# Side-chain changes in a minibinder designed against DsbA

The target was disulfide bond formation protein DsbA.

Target sequence: MSDSTTAPASPVVVEAWFDLQCPDCFQALDDVRALREKYGDRLDVQLRHFPLAKHKHAYAAAQAAEEAFEQGKGWAYAEALLARTAELGERGEPVLMEVASELGLDAEEFDTALIDGRHLLTVDADEAEGKAIKVTGTPTYVVDGVRLDGGQSQDGLRGRIEEIADRLLAG

Starting binder sequence: SSLSKKERKKLKRMLRTPKGRRARKRKLEKQMAELKVLMVELRAAIAALRAAGDLGPRYQRYRSQLQRDVKRYARVRAEYQAI

This is the structural model for those sequences.
Amino acid sequence: MSDSTTAPASPVVVEAWFDLQCPDCFQALDDVRALREKYGDRLDVQLRHFPLAKHKHAYAAAQAAEEAFEQGKGWAYAEALLARTAELGERGEPVLMEVASELGLDAEEFDTALIDGRHLLTVDADEAEGKAIKVTGTPTYVVDGVRLDGGQSQDGLRGRIEEIADRLLAG
Amino acid sequence: SSLSKKERKKLKRMLRTPKGRRARKRKLEKQMAELKVLMVELRAAIAALRAAGDLGPRYQRYRSQLQRDVKRYARVRAEYQAI
């Protein structure tokens, strides 16, 4: 019995504080993809909701993404929606359903989830935590408790994330 | 909004000052907190009825009330964020 299971090392968690109507968050997807490519399963990018008040449909979009996560296609949904931020801003909730349909999500359950508010509290809890840790814009990343934002510029932001991740993985 | 003409005028006056804005925010926070409690209770009640296979008039009434409370919550939240 010398080799009982050792729990696998936990991945480095990168919290991506996004607004799903934010064009800058669409641009940030390049960094998300690069981080996933470099670290594989040693790094986990987690979507955290920070819907900005100026974006009329961001609150509904966050709830829709949570339903997509429930159905196993959360990041695919979030990324597809971010590719259409101008359209979402102009057309609103129909875009949320179109993306769900394009990804083959359960349309009846998705529509019900947008109506019955099942994800409201999750999105509100994210927003409250984001405010408590001084998230003021999107995209913002949190890695090992360090808040990194590139609201003015994203140059070097991925490099800073990688520096922290490499340190944690070495230790 | 379903505010009366008198209510809209009073709200407009209140929002002209920082003290009035803070008072309105506090009222909206209370409304949101109350709605959160009601929605949690309604979701639990709906889930229990569904698990028991009781999908009759009480189940339908609870679902309808939940939809109304969710819509009211969204409106209150939007006003709160605008202040």
């Amino acid at each position: 019995m010398s080799d009982s299971t050792t729990a696998p090392a936990s991945p480095v968690v990168v919290e991506a504080w996004f607004d799903l109507q934010c064009p800058d968050c669409f641009q940030a997807l390049d960094d998300v993809r690069a981080l996933r490519e470099k670290y594989g399963d040693r790094l986990d990018v987690q979507l955290r909701h920070f819907p900005l008040a100026k974006h009329k449909h961001a609150y509904a979009a966050a709830q829709a993404a949570e339903e997509a996560f429930e159905q196993g296609k959360g990041w695919a949904y979030a990324e597809a929606l971010l590719a259409r931020t101008a359209e979402l801003g102009e057309r609103g909730e129909p875009v949320l359903m179109e993306v769900a349909s394009e990804l083959g999500l359960d349309a009846e359950e998705f529509d019900t989830a947008l109506i019955d508010g099942r994800h409201l509290l999750t999105v509100d809890a994210d927003e409250a935590e984001g405010k408590a840790i001084k998230v003021t814009g999107t995209p913002t990343y949190v890695v090992d408790g360090v808040r990194l934002d590139g609201g003015q510029s994203q140059d070097g932001l991925r490099g800073r994330i990688e520096e922290i991740a490499d340190r944690l993985l070495a230790g | 909004s379903s505010l009366s003409k008198k209510e809209r005028k009073k709200l407009k006056r209140m929002l002209r000052t920082p003290k009035g804005r803070r008072a309105r925010k506090r009222k909206l926070e209370k409304q949101m907190a109350e709605l959160k409690v009601l929605m949690v209770e309604l979701r639990a009640a709906i889930a229990a009825l569904r698990a028991a296979g009781d999908l009759g008039p009480r189940y339908q009434r609870y679902r309808s009330q939940l939809q109304r409370d969710v819509k009211r919550y969204a409106r209150v939240r939007a006003e709160y964020q605008a202040i």

All structures and binding outcomes here are computational predictions, not measurements.

## 1. M39L and R43Y

Both changes lay in the binder's second helix, where M39 packed against target L120 and R43 hydrogen-bonded to the backbone of target G117. The mutant was predicted to bind far worse than the starting design, which remained the current lead. It could not be placed reliably on the target. Branched leucine may have fitted less well than flexible methionine, or the tyrosine ring may have been ill suited to reaching the backbone.

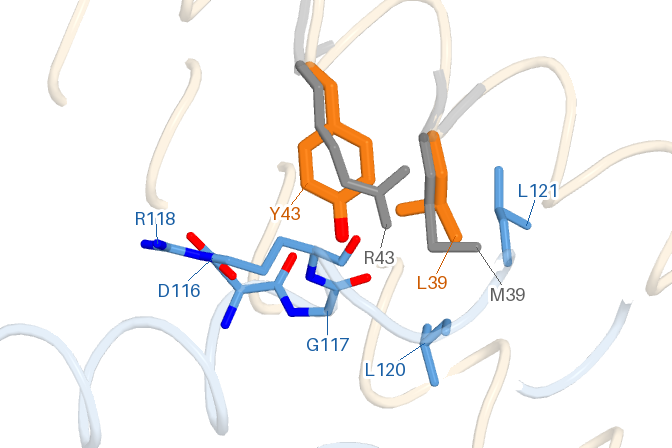
R43Y and M39L, overlaid on the earlier pose, near target G117 and L120, with old side chains gray, new ones orange and target residues blue. In every panel, a dashed line is a polar contact in that particular model; the description keeps to bonds found in a majority of the models.

## 2. V70I and R77K

In the binder's third helix, V70 rested on target D116 and G117, while R77 lay against target Y59 and formed salt bridges with D124 and E127. The modelled interface deteriorated sharply, and no dependable pose emerged. Lysine kept the charge but lacked arginine's broad guanidinium group, which may have been needed to span the acids; the larger isoleucine could also have contributed.

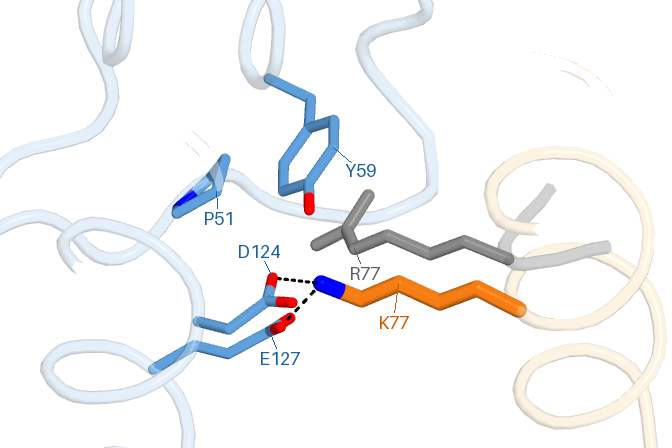
R77K beside target Y59, D124 and E127.

## 3. K36R and R43K

Binder K36, in the second helix, touched target L121 and paired with D124, and R43 bonded to the target G117 backbone. Exchanging these basic residues was expected to hurt binding severely. The mutant's placement was uncertain, but since its net charge was unchanged, side-chain shape or hydrogen-bond geometry probably mattered.

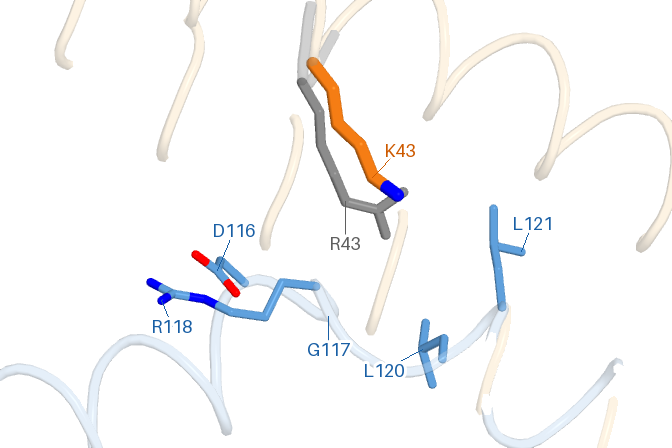
R43K, overlaid on the earlier pose, near target D116, G117 and R118.

## 4. M39K and V70F

These changes replaced the binder's nonpolar contacts from M39 to target L120 and from V70 to target D116 and G117. They were predicted to destabilize the complex greatly, leaving no trustworthy binding mode. A charge beside a leucine or a bulky ring against the target's surface could each account for this.

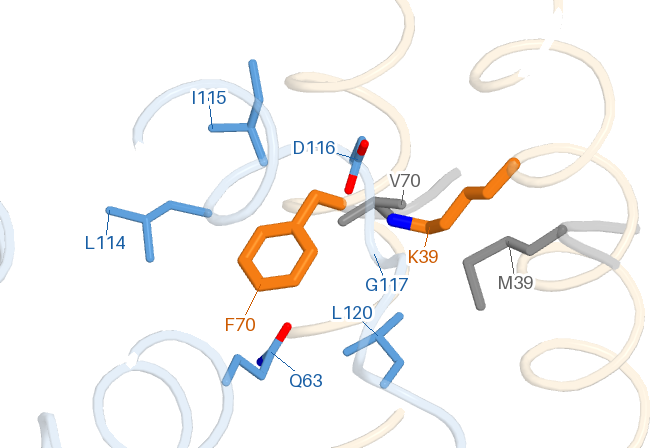
V70F and M39K near target D116, G117 and L120.

## 5. K36S and R43K

Serine replaced the binder lysine that met target L121 and D124, and lysine replaced the arginine bonded to target G117. Predicted binding fell far below that of the current lead, with no settled pose. Serine was probably too short to preserve the contacts, although R43K, shared with mutant 3, was also suspect.

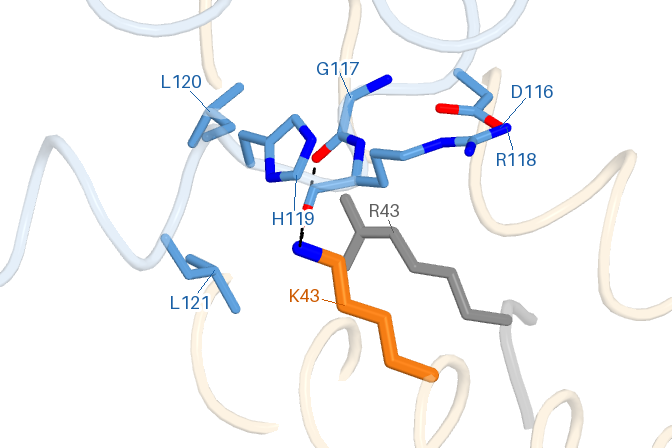
R43K near target G117, R118 and L120.

## 6. Q67L and Q81D

Along the binder's third helix, Q67 packed against target I115 and Q81 hydrogen-bonded to target E127. The mutant was predicted to bind much worse, and its position was unresolved. Leucine seemed a reasonable partner for isoleucine, but aspartate lacked glutamine's hydrogen-bond donor and may have repelled E127.

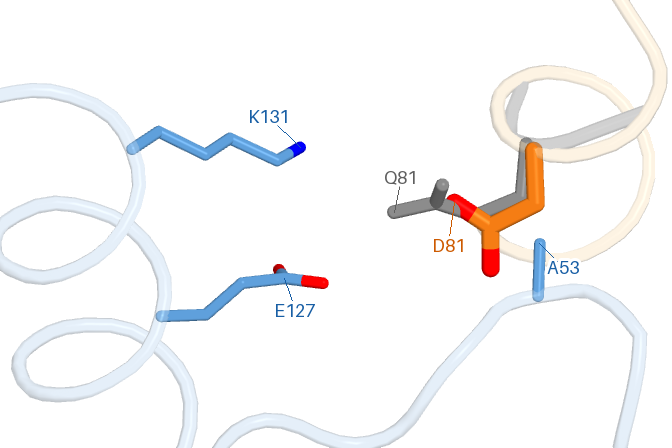
Q81D near target A53, E127 and K131.

## 7. M39Y and Q67W

Aromatic rings replaced binder M39, which lay on target L120, and binder Q67, which lay on target I115. The modelled interface deteriorated, though less steeply than in the preceding mutants. Without a reliable pose, crowding by one or both rings was only a plausible explanation.

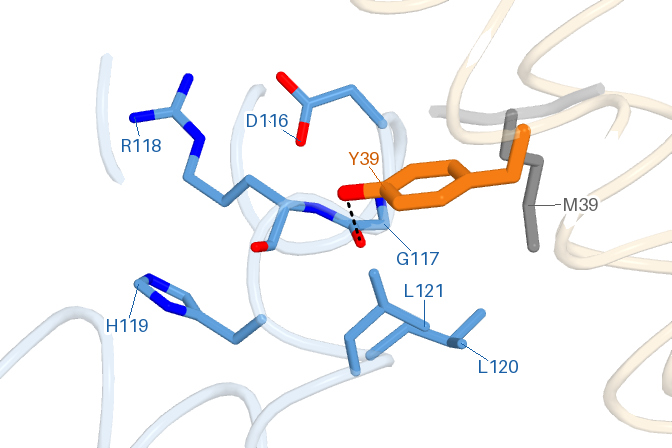
M39Y near target G117, L120 and L121.

## 8. R75A and Q81D

Binder R75, in the third helix, had no persistent contact with the target, whereas Q81 bonded to target E127. Together the changes were expected to hurt considerably, and no credible pose was found. The recurrence of Q81D pointed toward repulsion from E127, but removing R75 also reduced the positive charge of a binder facing an acidic surface.

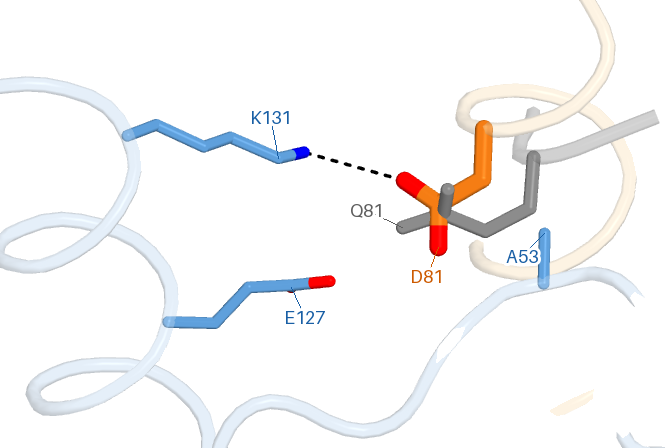
Q81D beside target E127, with A53 and K131.

## 9. R77M and Q81E

Both binder residues engaged target E127, R77 by a salt bridge and Q81 by a hydrogen bond; R77 also reached target Y59 and D124. A large destabilization of the complex was predicted. The mutant had no well-defined placement, plausibly because it lost a positive charge and gained a negative one opposite the target's acids.

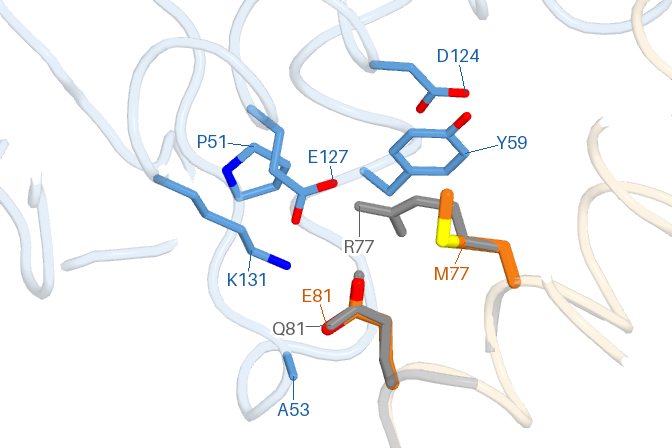
R77M and Q81E, overlaid on the earlier pose, near target Y59, D124 and E127.

## 10. R43N and R77I

This mutant altered the binder arginine bonded to target G117 and the one contacting target Y59, D124 and E127. It was predicted to bind far worse, so the starting design was still the current lead. No pose could be trusted. Asparagine may have been too short to reach the backbone, and isoleucine could not form salt bridges.

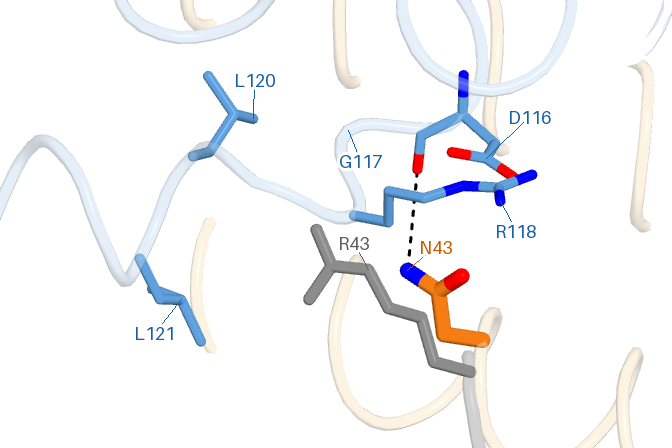
R43N near target D116, G117 and R118.

## 11. K36R and R43Q

Binder K36 contacted target L121 and D124, while R43 donated a hydrogen bond to the target G117 backbone. The modelled interface improved, and this mutant became the current lead.

R36 stayed against L121 without the D124 salt bridge, and Q43 kept the backbone bond. Elsewhere, binder R50 gained a salt bridge with target E109 while approaching the like-charged R118, and binder V70 lost contact with target D116. Mutant 3 differed only in having lysine at 43, so glutamine was clearly preferred to lysine there. Its neutral amide may have offered suitable reach and geometry without a charge near R118. The contribution of K36R was not isolated.

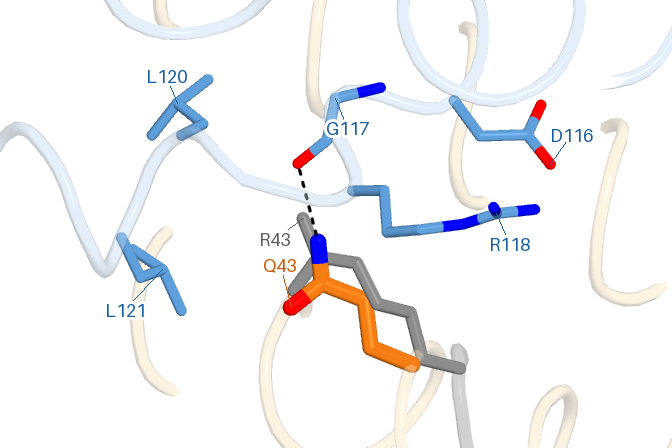
R43Q near target D116, G117 and R118.

## 12. A74M and A82P

Neither binder A74, in the third helix, nor A82, in the terminal loop, made steady contact with the target. Replacing both was expected to help, and the changes were carried into the current lead.

M74 packed against target Y59, and binder Q81 gained a hydrogen bond to the backbone of target P51. P82 remained out of steady contact. Methionine probably reached aromatic surface that alanine could not, although proline may also have helped by restraining the chain's end.

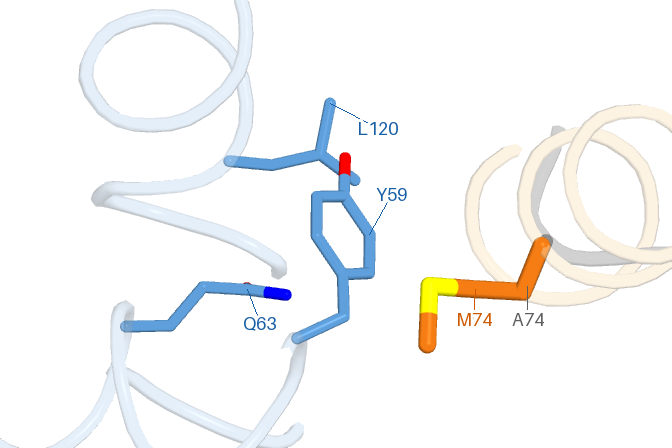
A74M near target Y59, Q63 and L120.

## 13. L66I and R77S

In the third helix, binder L66 leaned on target D116, and R77 contacted target Y59, D124 and E127. The mutant was predicted to bind much worse than the current lead and was dropped.

I66 still touched D116, but S77 made only a hydrogen bond to D124. Binder R63 shifted from target D116 to D111 and I115, and binder Y73 picked up target L121. Binder Q67 lost its bond to D116, and V70 left target G117. Losing arginine's reach and charge was the likelier cause, consistent with every earlier mutant at 77, though none changed that position alone.

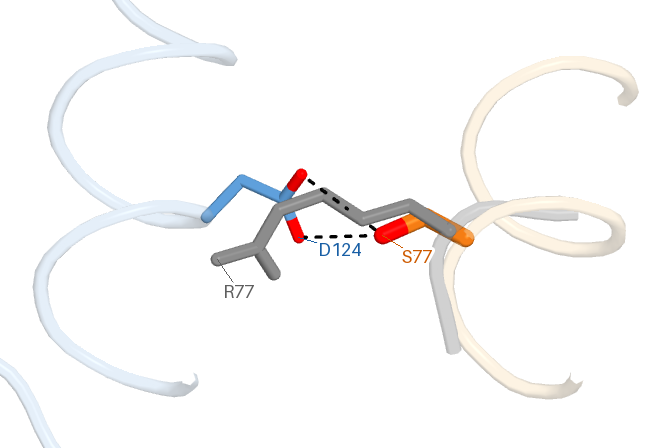
R77S beside target D124, with the old binder overlaid on the new pose.

## 14. Q43F and L66K

In the current lead, binder Q43 hydrogen-bonded to the backbone of target D116 and G117, and L66 packed against D116. These changes were predicted to destabilize the complex severely, and the binding mode became uncertain. Phenylalanine could not donate a side-chain hydrogen bond and, like tyrosine earlier, may have been too bulky, but the lysine's effect could not be separated.

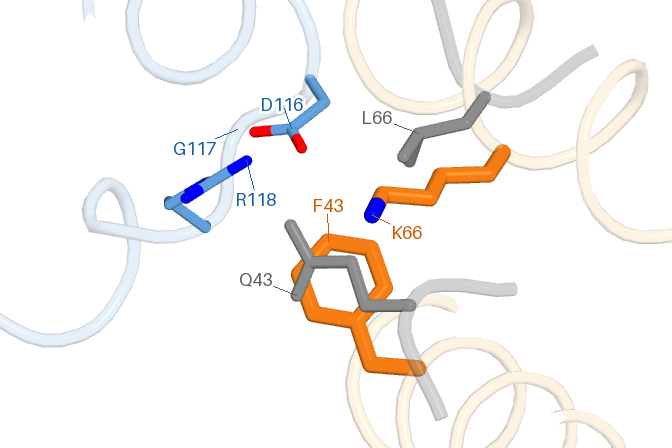
Q43F and L66K near target D116, G117 and R118.

## 15. L66K and Y73W

Binder L66 rested on target D116, while Y73, further along the third helix, packed against target L120 and D124 and hydrogen-bonded to D124. Predicted binding was better, making this mutant the current lead.

K66 bonded to the backbone of target D116 and G117. W73 kept the packing but hydrogen-bonded to target Y59 instead. Binder M39 gained contact with target L121, and binder R63 with D116; binder R36 left L121, and Q43 and V70 lost their G117 contacts. Lysine's amine probably suited the backbone carbonyls, and the indole offered a broad face and a hydrogen-bond donor. Either change could have driven the gain, and the tolerance of L66K here cast suspicion on Q43F in mutant 14.

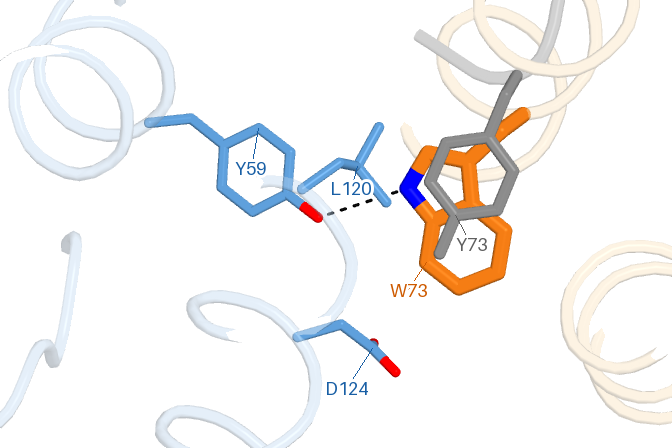
Y73W near target Y59, L120 and D124.

## 16. R36K and W73Y

These changes restored two starting residues. Binder R36 now formed a salt bridge with target D124, and W73 bonded to target Y59 while packing against L120 and D124. The modelled interface deteriorated, and the current lead was retained.

K36 kept the salt bridge and packed against target L121 and D124. Y73 kept its packing but bonded to D124 instead of Y59, and binder M39 lost target L121. The loss of the indole may have mattered, though the contacts did not clearly explain the decline.

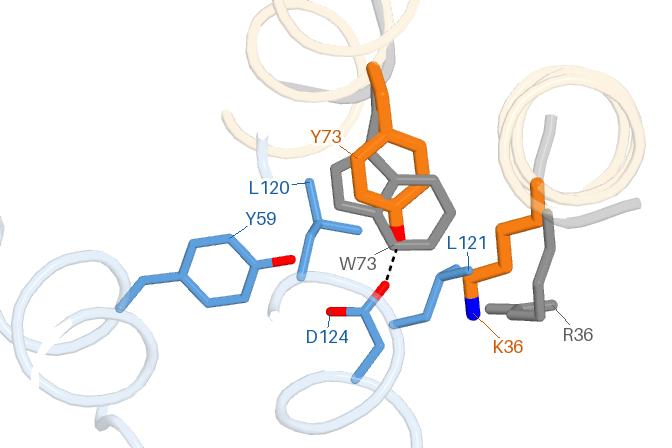
W73Y and R36K near target Y59, L120, L121 and D124.

## The best design and what the predictions favored

Mutant 15 was best overall, carrying K36R, R43Q, L66K, Y73W, A74M and A82P. It was predicted to bind far better than the starting design, with a confidently modelled interface.

Final binder sequence: SSLSKKERKKLKRMLRTPKGRRARKRKLEKQMAELRVLMVELQAAIAALRAAGDLGPRYQRYRSQKQRDVKRWMRVRAEYQPI

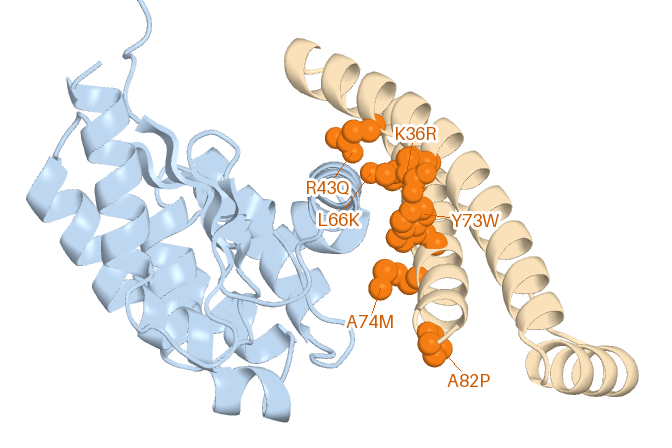
The final complex, with the target pale blue, the binder pale orange and side chains differing from the start as orange spheres.

The predictions favored nonpolar packing on target Y59, L120 and L121, supplied by binder M39, V40, V70, W73, M74 and R77. Around this patch they favored long, basic side chains facing acids: binder R36 with target D124, R77 with E127, R63 with D116, and R50 with E70 and E109. Hydrogen-bond donors suited target D116 and G117, where binder K66 met the backbone and Q67 bonded to D116 while packing on I115. Glutamine was the favored residue at binder 43, despite having no steady contact in the final model.

Because changes came in pairs, the warnings apply to combinations. The predictions disfavored every mutant that replaced binder M39, V70 or R77, put an acid at 81, put leucine or tryptophan at 67, or put lysine, asparagine or an aromatic ring at 43.